# Side-chain changes in a minibinder against an Aggregatilinea DUF2442 protein

The target is a DUF2442 domain-containing protein from Aggregatilinea, possibly a single domain of it. Its binding site, mostly strands and loops, combines a basic and hydrophobic N-terminal stretch with a surface of acidic and aromatic residues.

Target sequence: MIGRIKKRDEPVAVDLSNGRVAITLRDGRIVSMPISFFTWLDKATPEQQANFEIYPDEIFWPDLEDGIDMYAFITGTWAKKRNVSEVG

Starting minibinder, 91 residues: HQHILAIIQRQINVLQQYVSQQNDPRLQHKYDSLLSRFQRIEVVINEMEDNEDDEEMLRQMVEHYRKQLQSIIDYIRQQGGDNEEVIRQLQ

In silico complex, binder last:
Amino acid sequence: MIGRIKKRDEPVAVDLSNGRVAITLRDGRIVSMPISFFTWLDKATPEQQANFEIYPDEIFWPDLEDGIDMYAFITGTWAKKRNVSEVG
Amino acid sequence: HQHILAIIQRQINVLQQYVSQQNDPRLQHKYDSLLSRFQRIEVVINEMEDNEDDEEMLRQMVEHYRKQLQSIIDYIRQQGGDNEEVIRQLQ
Repeated sequence: MIGRIKKRDEPVAVDLSNGRVAITLRDGRIVSMPISFFTWLDKATPEQQANFEIYPDEIFWPDLEDGIDMYAFITGTWAKKRNVSEVG
Repeated sequence: HQHILAIIQRQINVLQQYVSQQNDPRLQHKYDSLLSRFQRIEVVINEMEDNEDDEEMLRQMVEHYRKQLQSIIDYIRQQGGDNEEVIRQLQ
């Protein structure tokens, strides 16, 4: 499912502690998911996990060549292949 | 904004054809990620309003696309082989 997020939903911070991906949004909300939901991220080293880039609609990990779509993260409308580890 | 879509669509088409001729799962993954990025840009362009916030979001999304495309170009260049034409077409 592809959709558009609002300005208030844009990510401003990412915290990977406590076994969760916690993303702080522009309006101050924090949305989190277990890191195990993102198996490609969960199996990465701490250094790789820390190397992320924040874009208005995605958190991207260049070392892992994968990311978290903000619309899906906030709404729970995951595209199945996009959010399951399919790294070949 | 339609000019931006046309440029990106051509790049996606060029890359799709090249990737389909390679037996390289890592390159396929990179292409799938870039295609997803393009589809997001399409949604924004089709839904955006004439305001500074939407323009800024689009600029950042296009910049993200360009960085991902450059990463793919670098990967193709490192692989070697007969890749000069595809690299030229992507730039």

All structures and outcomes here come from computer models of the interface, not from measurement.

At the start, binder helix 2 reaches from target Glu65, past Asp57, Glu58 and Asp69, to Ile2 and Arg4. Helix 3 lies over target Tyr55, Pro56 and Phe60 and also meets Arg4 and Lys7. Each mutant is made from the best binder so far, called the reference, and compared with it.

## Gln16Arg

Gln16Arg is expected to make little difference. Neither side chain at this helix 1 position keeps in contact with the target, and the starting design remains the reference.

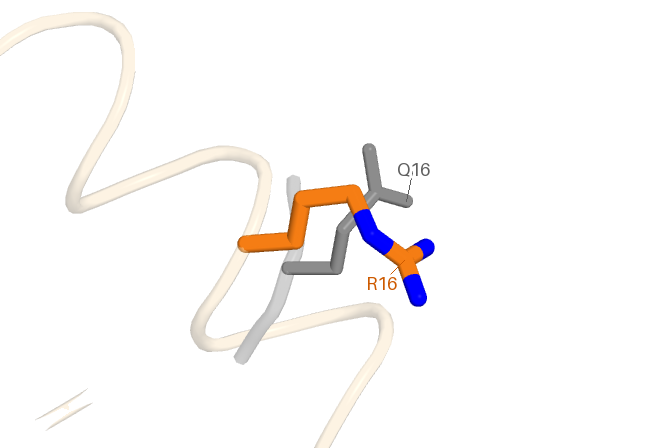
Gln16Arg, with the old side chain gray and the new one orange; target residues, blue in other close-ups, are too distant to be drawn. Dashes in these pictures mark polar contacts in a single prediction; the text goes by what most predictions agree on, which may be fewer bonds.

## Gln16Arg, Arg37Lys and Gln39Leu

Together, Gln16Arg, Arg37Lys and Gln39Leu are expected to help. On helix 2, Lys37 keeps the salt bridges that arginine makes with target Asp57 and Glu58. Where Gln39 only grazes target Ile2, Leu39 rests against Ile2 and Val84, a natural hydrophobic match. Arg16 just brushes target Gly88.

Nearby, binder Arg40 trades a salt bridge with target Asp69 for one with Asp57. The benefit cannot be assigned to a single change from this mutant, and all three pass into the new reference.

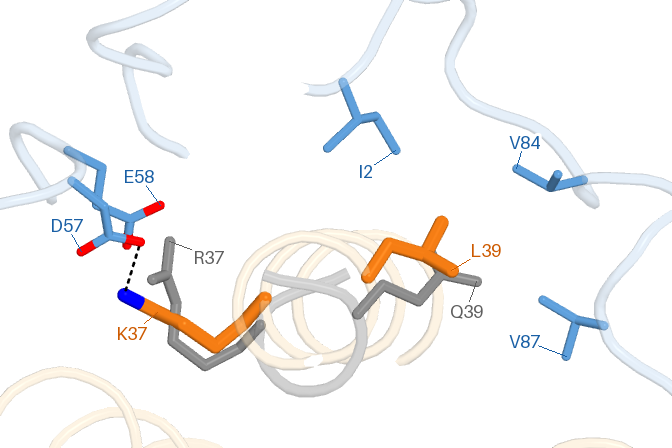
Arg37Lys and Gln39Leu with target Ile2, Asp57, Glu58, Val84 and Val87.

## Asp54Asn

The expected effect of Asp54Asn is about neutral. Removing this helix 3 charge turns a salt bridge with target Arg4 into a hydrogen bond, which may be an adequate substitute. Binder Lys37 also loses its bridge to target Asp57, and binder His64 its hydrogen bond to target Glu58, with no evident net cost. The reference keeps Asp54.

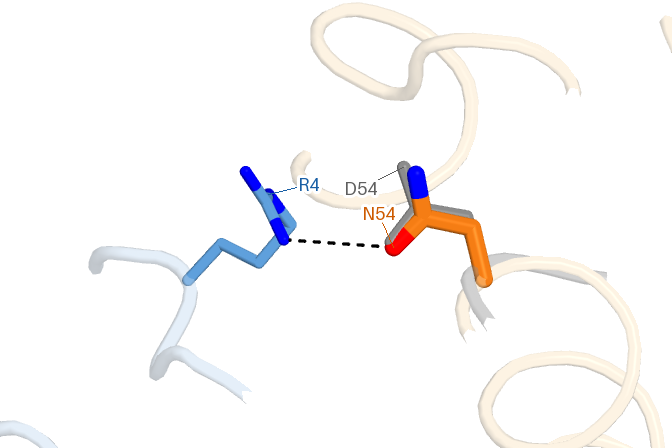
Asp54Asn beside target Arg4.

## Val43Asp, Glu47Trp and His64Asn

Combining Val43Asp, Glu47Trp and His64Asn is expected to hurt badly. On helix 2, Val43 covers target Ile2, Gly3 and Arg4, whereas Asp43 retains only Arg4. Trp47 skims target Arg4 and Ile5, giving up the closer fit of glutamate against Arg4. On helix 3, Asn64 preserves the contact with target Tyr55 and the hydrogen bond to Glu58 but leaves Phe60.

The binder shifts, and its His29 and Lys30 lose contacts with target Glu65. Poorer nonpolar packing is a plausible cause, though the changes are not separated. None is kept.

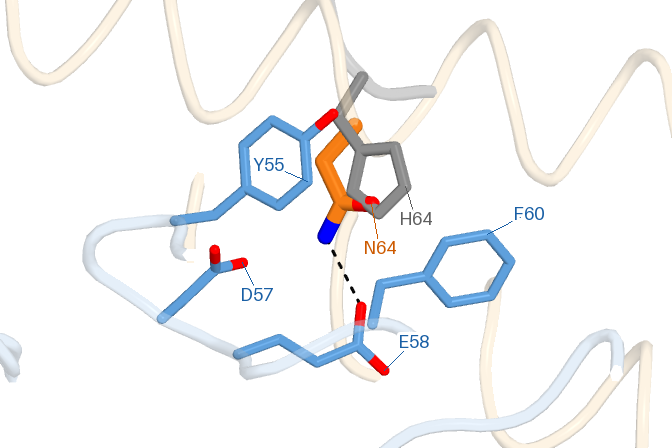
His64Asn with target Tyr55, Asp57, Glu58 and Phe60.

## Phe38Leu, Val43Ile and Val44Tyr

The helix 2 changes Phe38Leu, Val43Ile and Val44Tyr are expected to hurt greatly. Leu38 and Tyr44 turn marginal contacts into firmer ones, with target Val87 and Arg4 respectively. Ile43, however, loses valine's seat on target Ile2, Gly3 and Arg4, leaving a faint touch on Gly3. Added bulk at 43 and 44 may spoil the fit to the target's N-terminus, but no change is isolated. The reference stands.

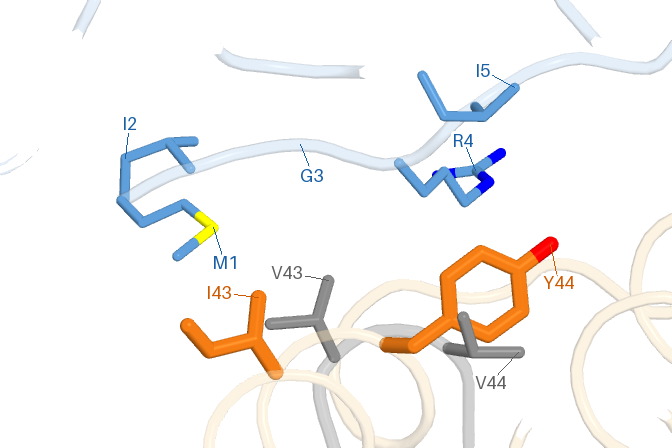
Val43Ile and Val44Tyr along target Met1 through Ile5.

## Arg40Met

On its own, Arg40Met is expected to hurt severely. From helix 2, Arg40 forms salt bridges with target Asp57 and Glu58; uncharged methionine lies against target Ile2 instead. Binder His64 also loses its hold on target Glu58. A hydrophobic contact apparently cannot replace a positive charge beside this acidic patch, so Arg40 stays.

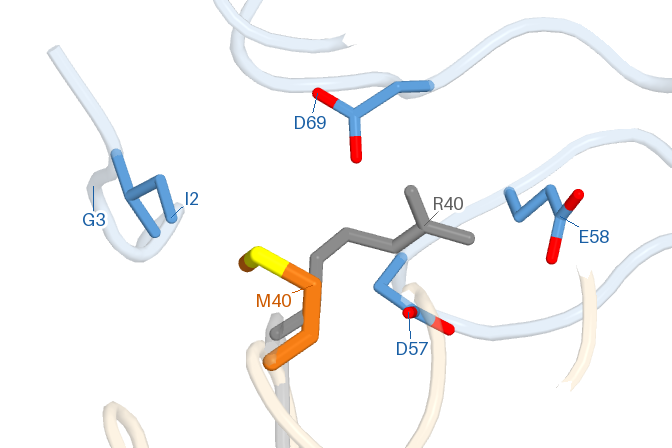
Arg40Met among target Ile2, Gly3, Asp57, Glu58 and Asp69.

## Met61Tyr

Met61Tyr is expected to hurt a great deal. In the reference, this helix 3 methionine sits against target Asp57. With tyrosine, the binder cannot be placed reliably, so there are no new contacts to interpret. A rigid ring may not fit where a flexible chain does. The change is dropped.

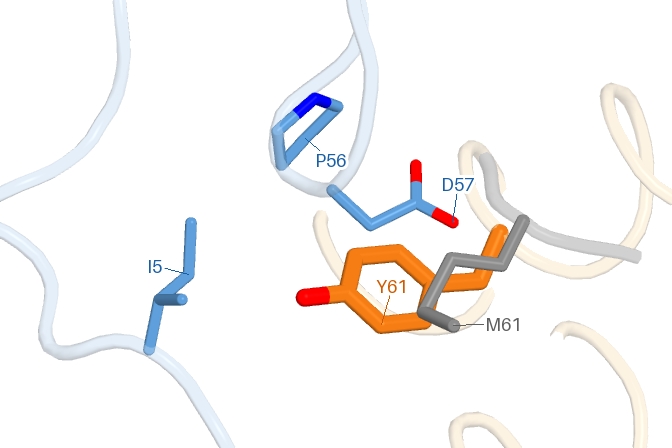
Met61Tyr with target Ile5, Pro56 and Asp57.

## Ser36Arg

Ser36Arg is expected to help. The short serine on helix 2 has no lasting target contact, while arginine reaches target Asp66 and forms a salt bridge. This added charge pair probably explains the gain, even though binder His64 loses its packing against target Glu58. The mutant becomes the reference.

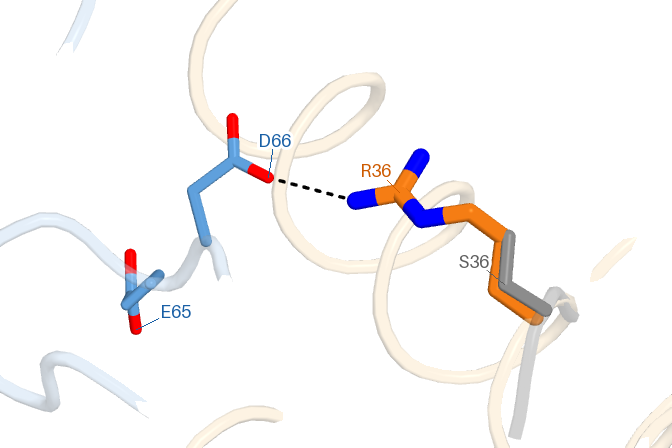
Ser36Arg near target Glu65 and Asp66.

## Leu39Glu, Arg40Leu and Asp53Glu

As a set, Leu39Glu, Arg40Leu and Asp53Glu are expected to hurt heavily. Glu39 still contacts target Ile2 but brings a charge to a nonpolar partner. Leu40 also settles on Ile2, forfeiting the salt bridges that arginine makes in this reference with target Asp57, Glu58 and Asp69. On helix 3, Asp53 pairs with target Lys7, whereas Glu53 finds no stable partner.

The result resembles Arg40Met, although the other changes may contribute. All three are discarded.

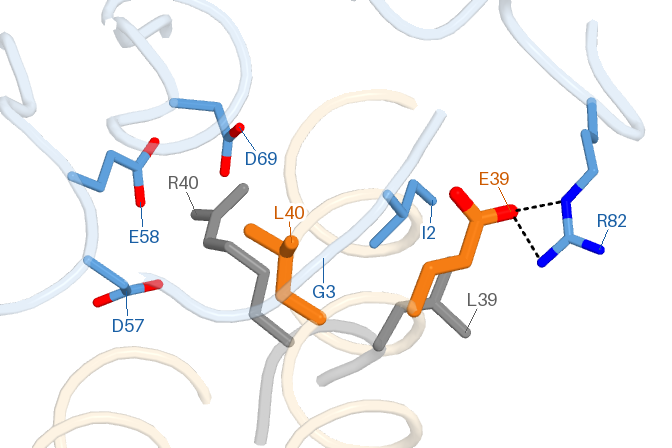
Arg40Leu and Leu39Glu with target Ile2, Gly3, Asp57, Glu58, Asp69 and Arg82.

## Lys37Trp

The Lys37Trp change is expected to hurt sharply. It removes the amine that pairs with target Asp57 and Glu58, and the resulting complex is too uncertain for its contacts to be read. Both lost charge and the bulky indole could be responsible. The reference is unchanged.

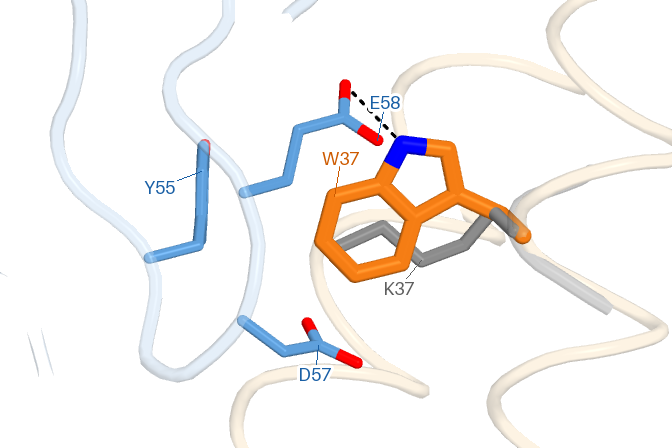
Lys37Trp with target Tyr55, Asp57 and Glu58.

## Lys67Arg

Lys67Arg is expected neither to help nor to hurt. On helix 3, lysine's salt bridge with target Glu53 gives way to a hydrogen bond from arginine to target Tyr55. The exchange seems roughly even, and Lys67 is retained.

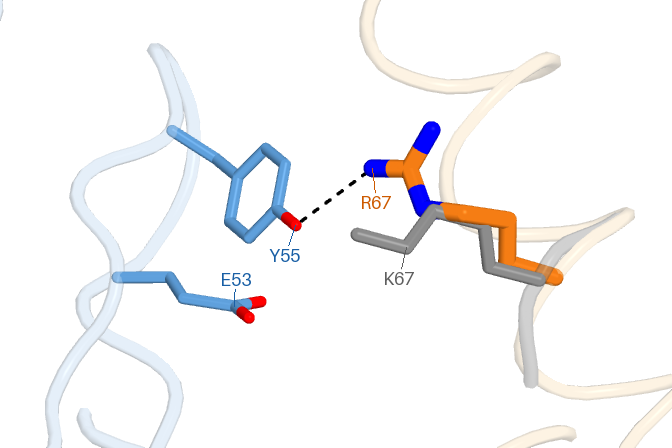
Lys67Arg beside target Glu53 and Tyr55.

## Lys37Arg

Restoring the starting residue with Lys37Arg is expected to hurt. Lysine bridges target Asp57 and Glu58, while arginine in this setting keeps only Glu58 and leans on target Phe60. Binder His29 loses contact with target Asp66, and binder His64 its hydrogen bond to Glu58. Since the charge is unchanged, the larger guanidinium group probably fits less well here. Lysine stays.

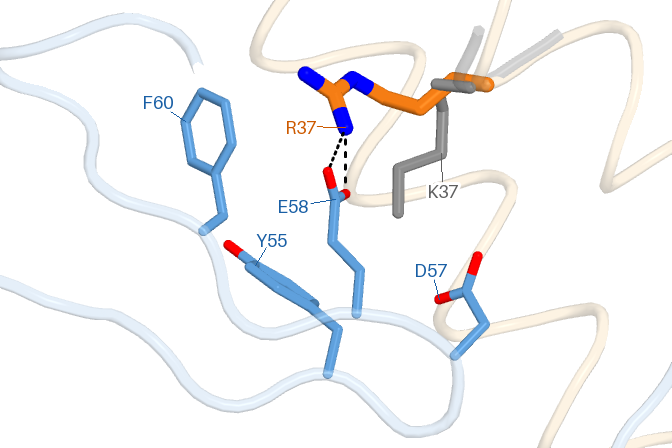
Lys37Arg with target Tyr55, Asp57, Glu58 and Phe60.

## Lys37Leu

Lys37Leu is expected to hurt as well. Leucine cannot form lysine's salt bridges with target Asp57 and Glu58, and it hardly reaches Asp57. Binder His29 and His64 suffer the same losses as with arginine. Taken together, the substitutions suggest that position 37 needs both positive charge and a slender shape. The change is not kept.

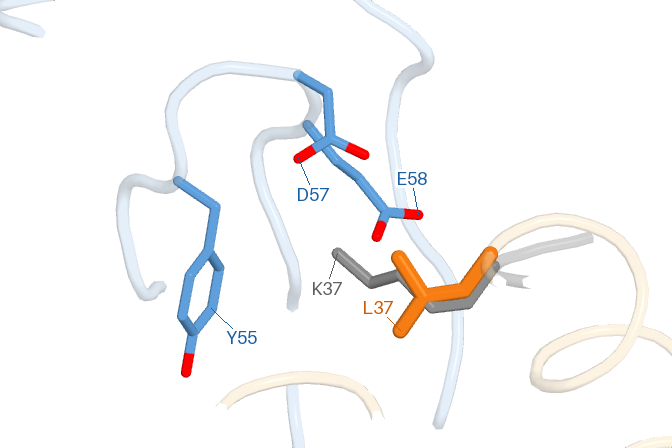
Lys37Leu near target Tyr55, Asp57 and Glu58.

## Asn13Gln

No appreciable effect is expected from Asn13Gln. Neither amide on helix 1 engages the target consistently. Binder Glu47 gains a backbone hydrogen bond to target Arg4 without an apparent benefit, and the reference keeps Asn13.

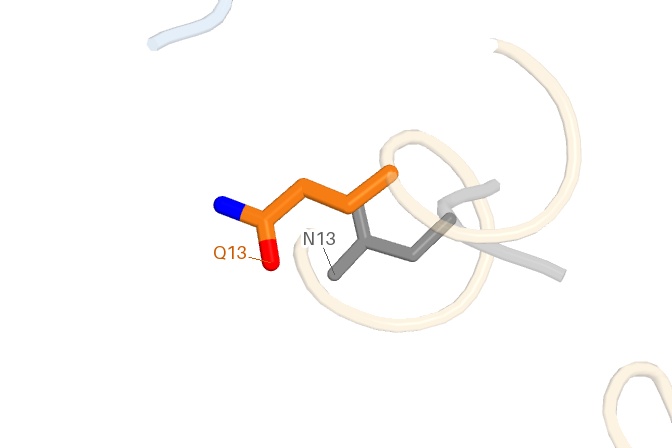
Asn13Gln, with no target residue near enough to draw.

## Lys30Arg, Arg40Ala and Gln68Ser

Made together, Lys30Arg, Arg40Ala and Gln68Ser are expected to hurt badly. On helix 2, Arg30 preserves lysine's packing and salt bridge with target Glu65. Ala40 loses the bridges to target Asp57, Glu58 and Asp69, merely grazing Asp57. On helix 3, Ser68 falls short of target Phe60, which glutamine contacts.

Losing Arg40 is a likely contributor, given Arg40Met, but the cost of the other changes is unresolved. None carries forward.

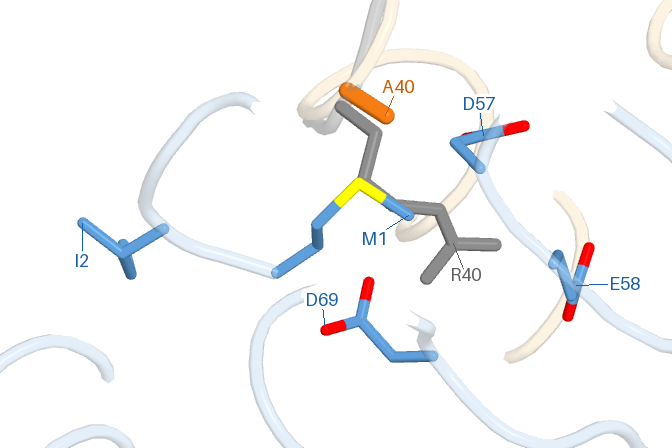
Arg40Ala among target Met1, Ile2, Asp57, Glu58 and Asp69.

## Val44Leu

Val44Leu is expected to help. Valine on helix 2 scarcely reaches target Arg4, whereas the longer leucine nestles against it, plausibly using the nonpolar part of the arginine. Tyr44 also reaches Arg4 in a mutant that fares much worse, but its accompanying changes prevent a direct comparison. Leu44 joins the reference.

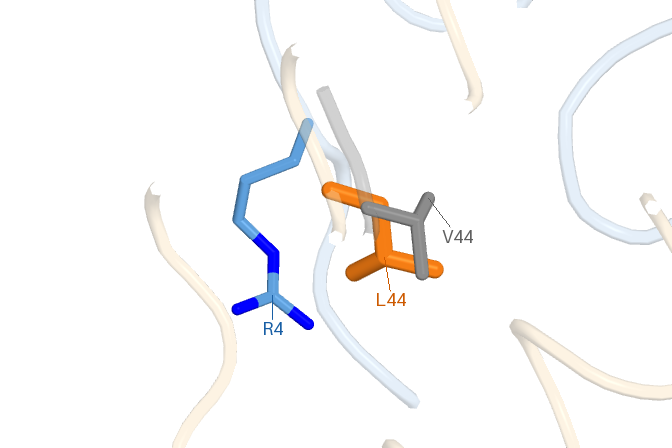
Val44Leu beside target Arg4.

## The resulting design

The best design overall carries Gln16Arg, Ser36Arg, Arg37Lys, Gln39Leu and Val44Leu. Together they are expected to help greatly relative to the start, and the interface is modelled with confidence.

Final sequence: HQHILAIIQRQINVLRQYVSQQNDPRLQHKYDSLLRKFLRIEVLINEMEDNEDDEEMLRQMVEHYRKQLQSIIDYIRQQGGDNEEVIRQLQ

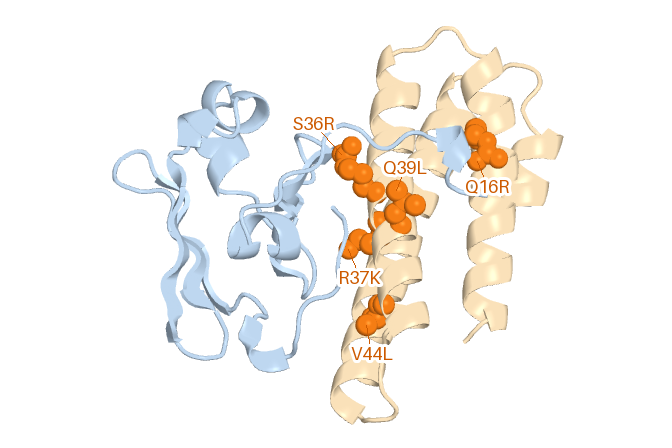
The whole final complex, with the target pale blue, the binder pale orange and side chains that differ from the start as orange spheres.

## What this target wants from a binder

The predictions favor positive side chains on helix 2 facing the target's acids. Binder Arg40 pairs with Asp57, Glu58 and Asp69, binder Lys37 with Asp57 and Glu58, and binder Arg36 with Asp66. Binder His29 and Lys30 hold target Glu65, though neither is tested alone.

Toward the target's N-terminus, they favor medium-sized aliphatic residues: binder Leu39 against Ile2, Val43 across Ile2 to Arg4, and Leu44 against Arg4. Only the benefit of Leu44 is isolated. On helix 3, the favored design keeps flexible Met61 against target Asp57, His64 against target Tyr55 and Phe60, and Gln68 against Phe60.

The changes tried singly at binder positions 13, 16, 54 and 67 matter little. The predictions argue against replacing Arg40 with a nonpolar residue, exchanging Lys37 even for arginine, or placing a large aromatic ring at 37 or 61. More tentatively, because the evidence comes from combined changes, they also argue against disturbing Val43.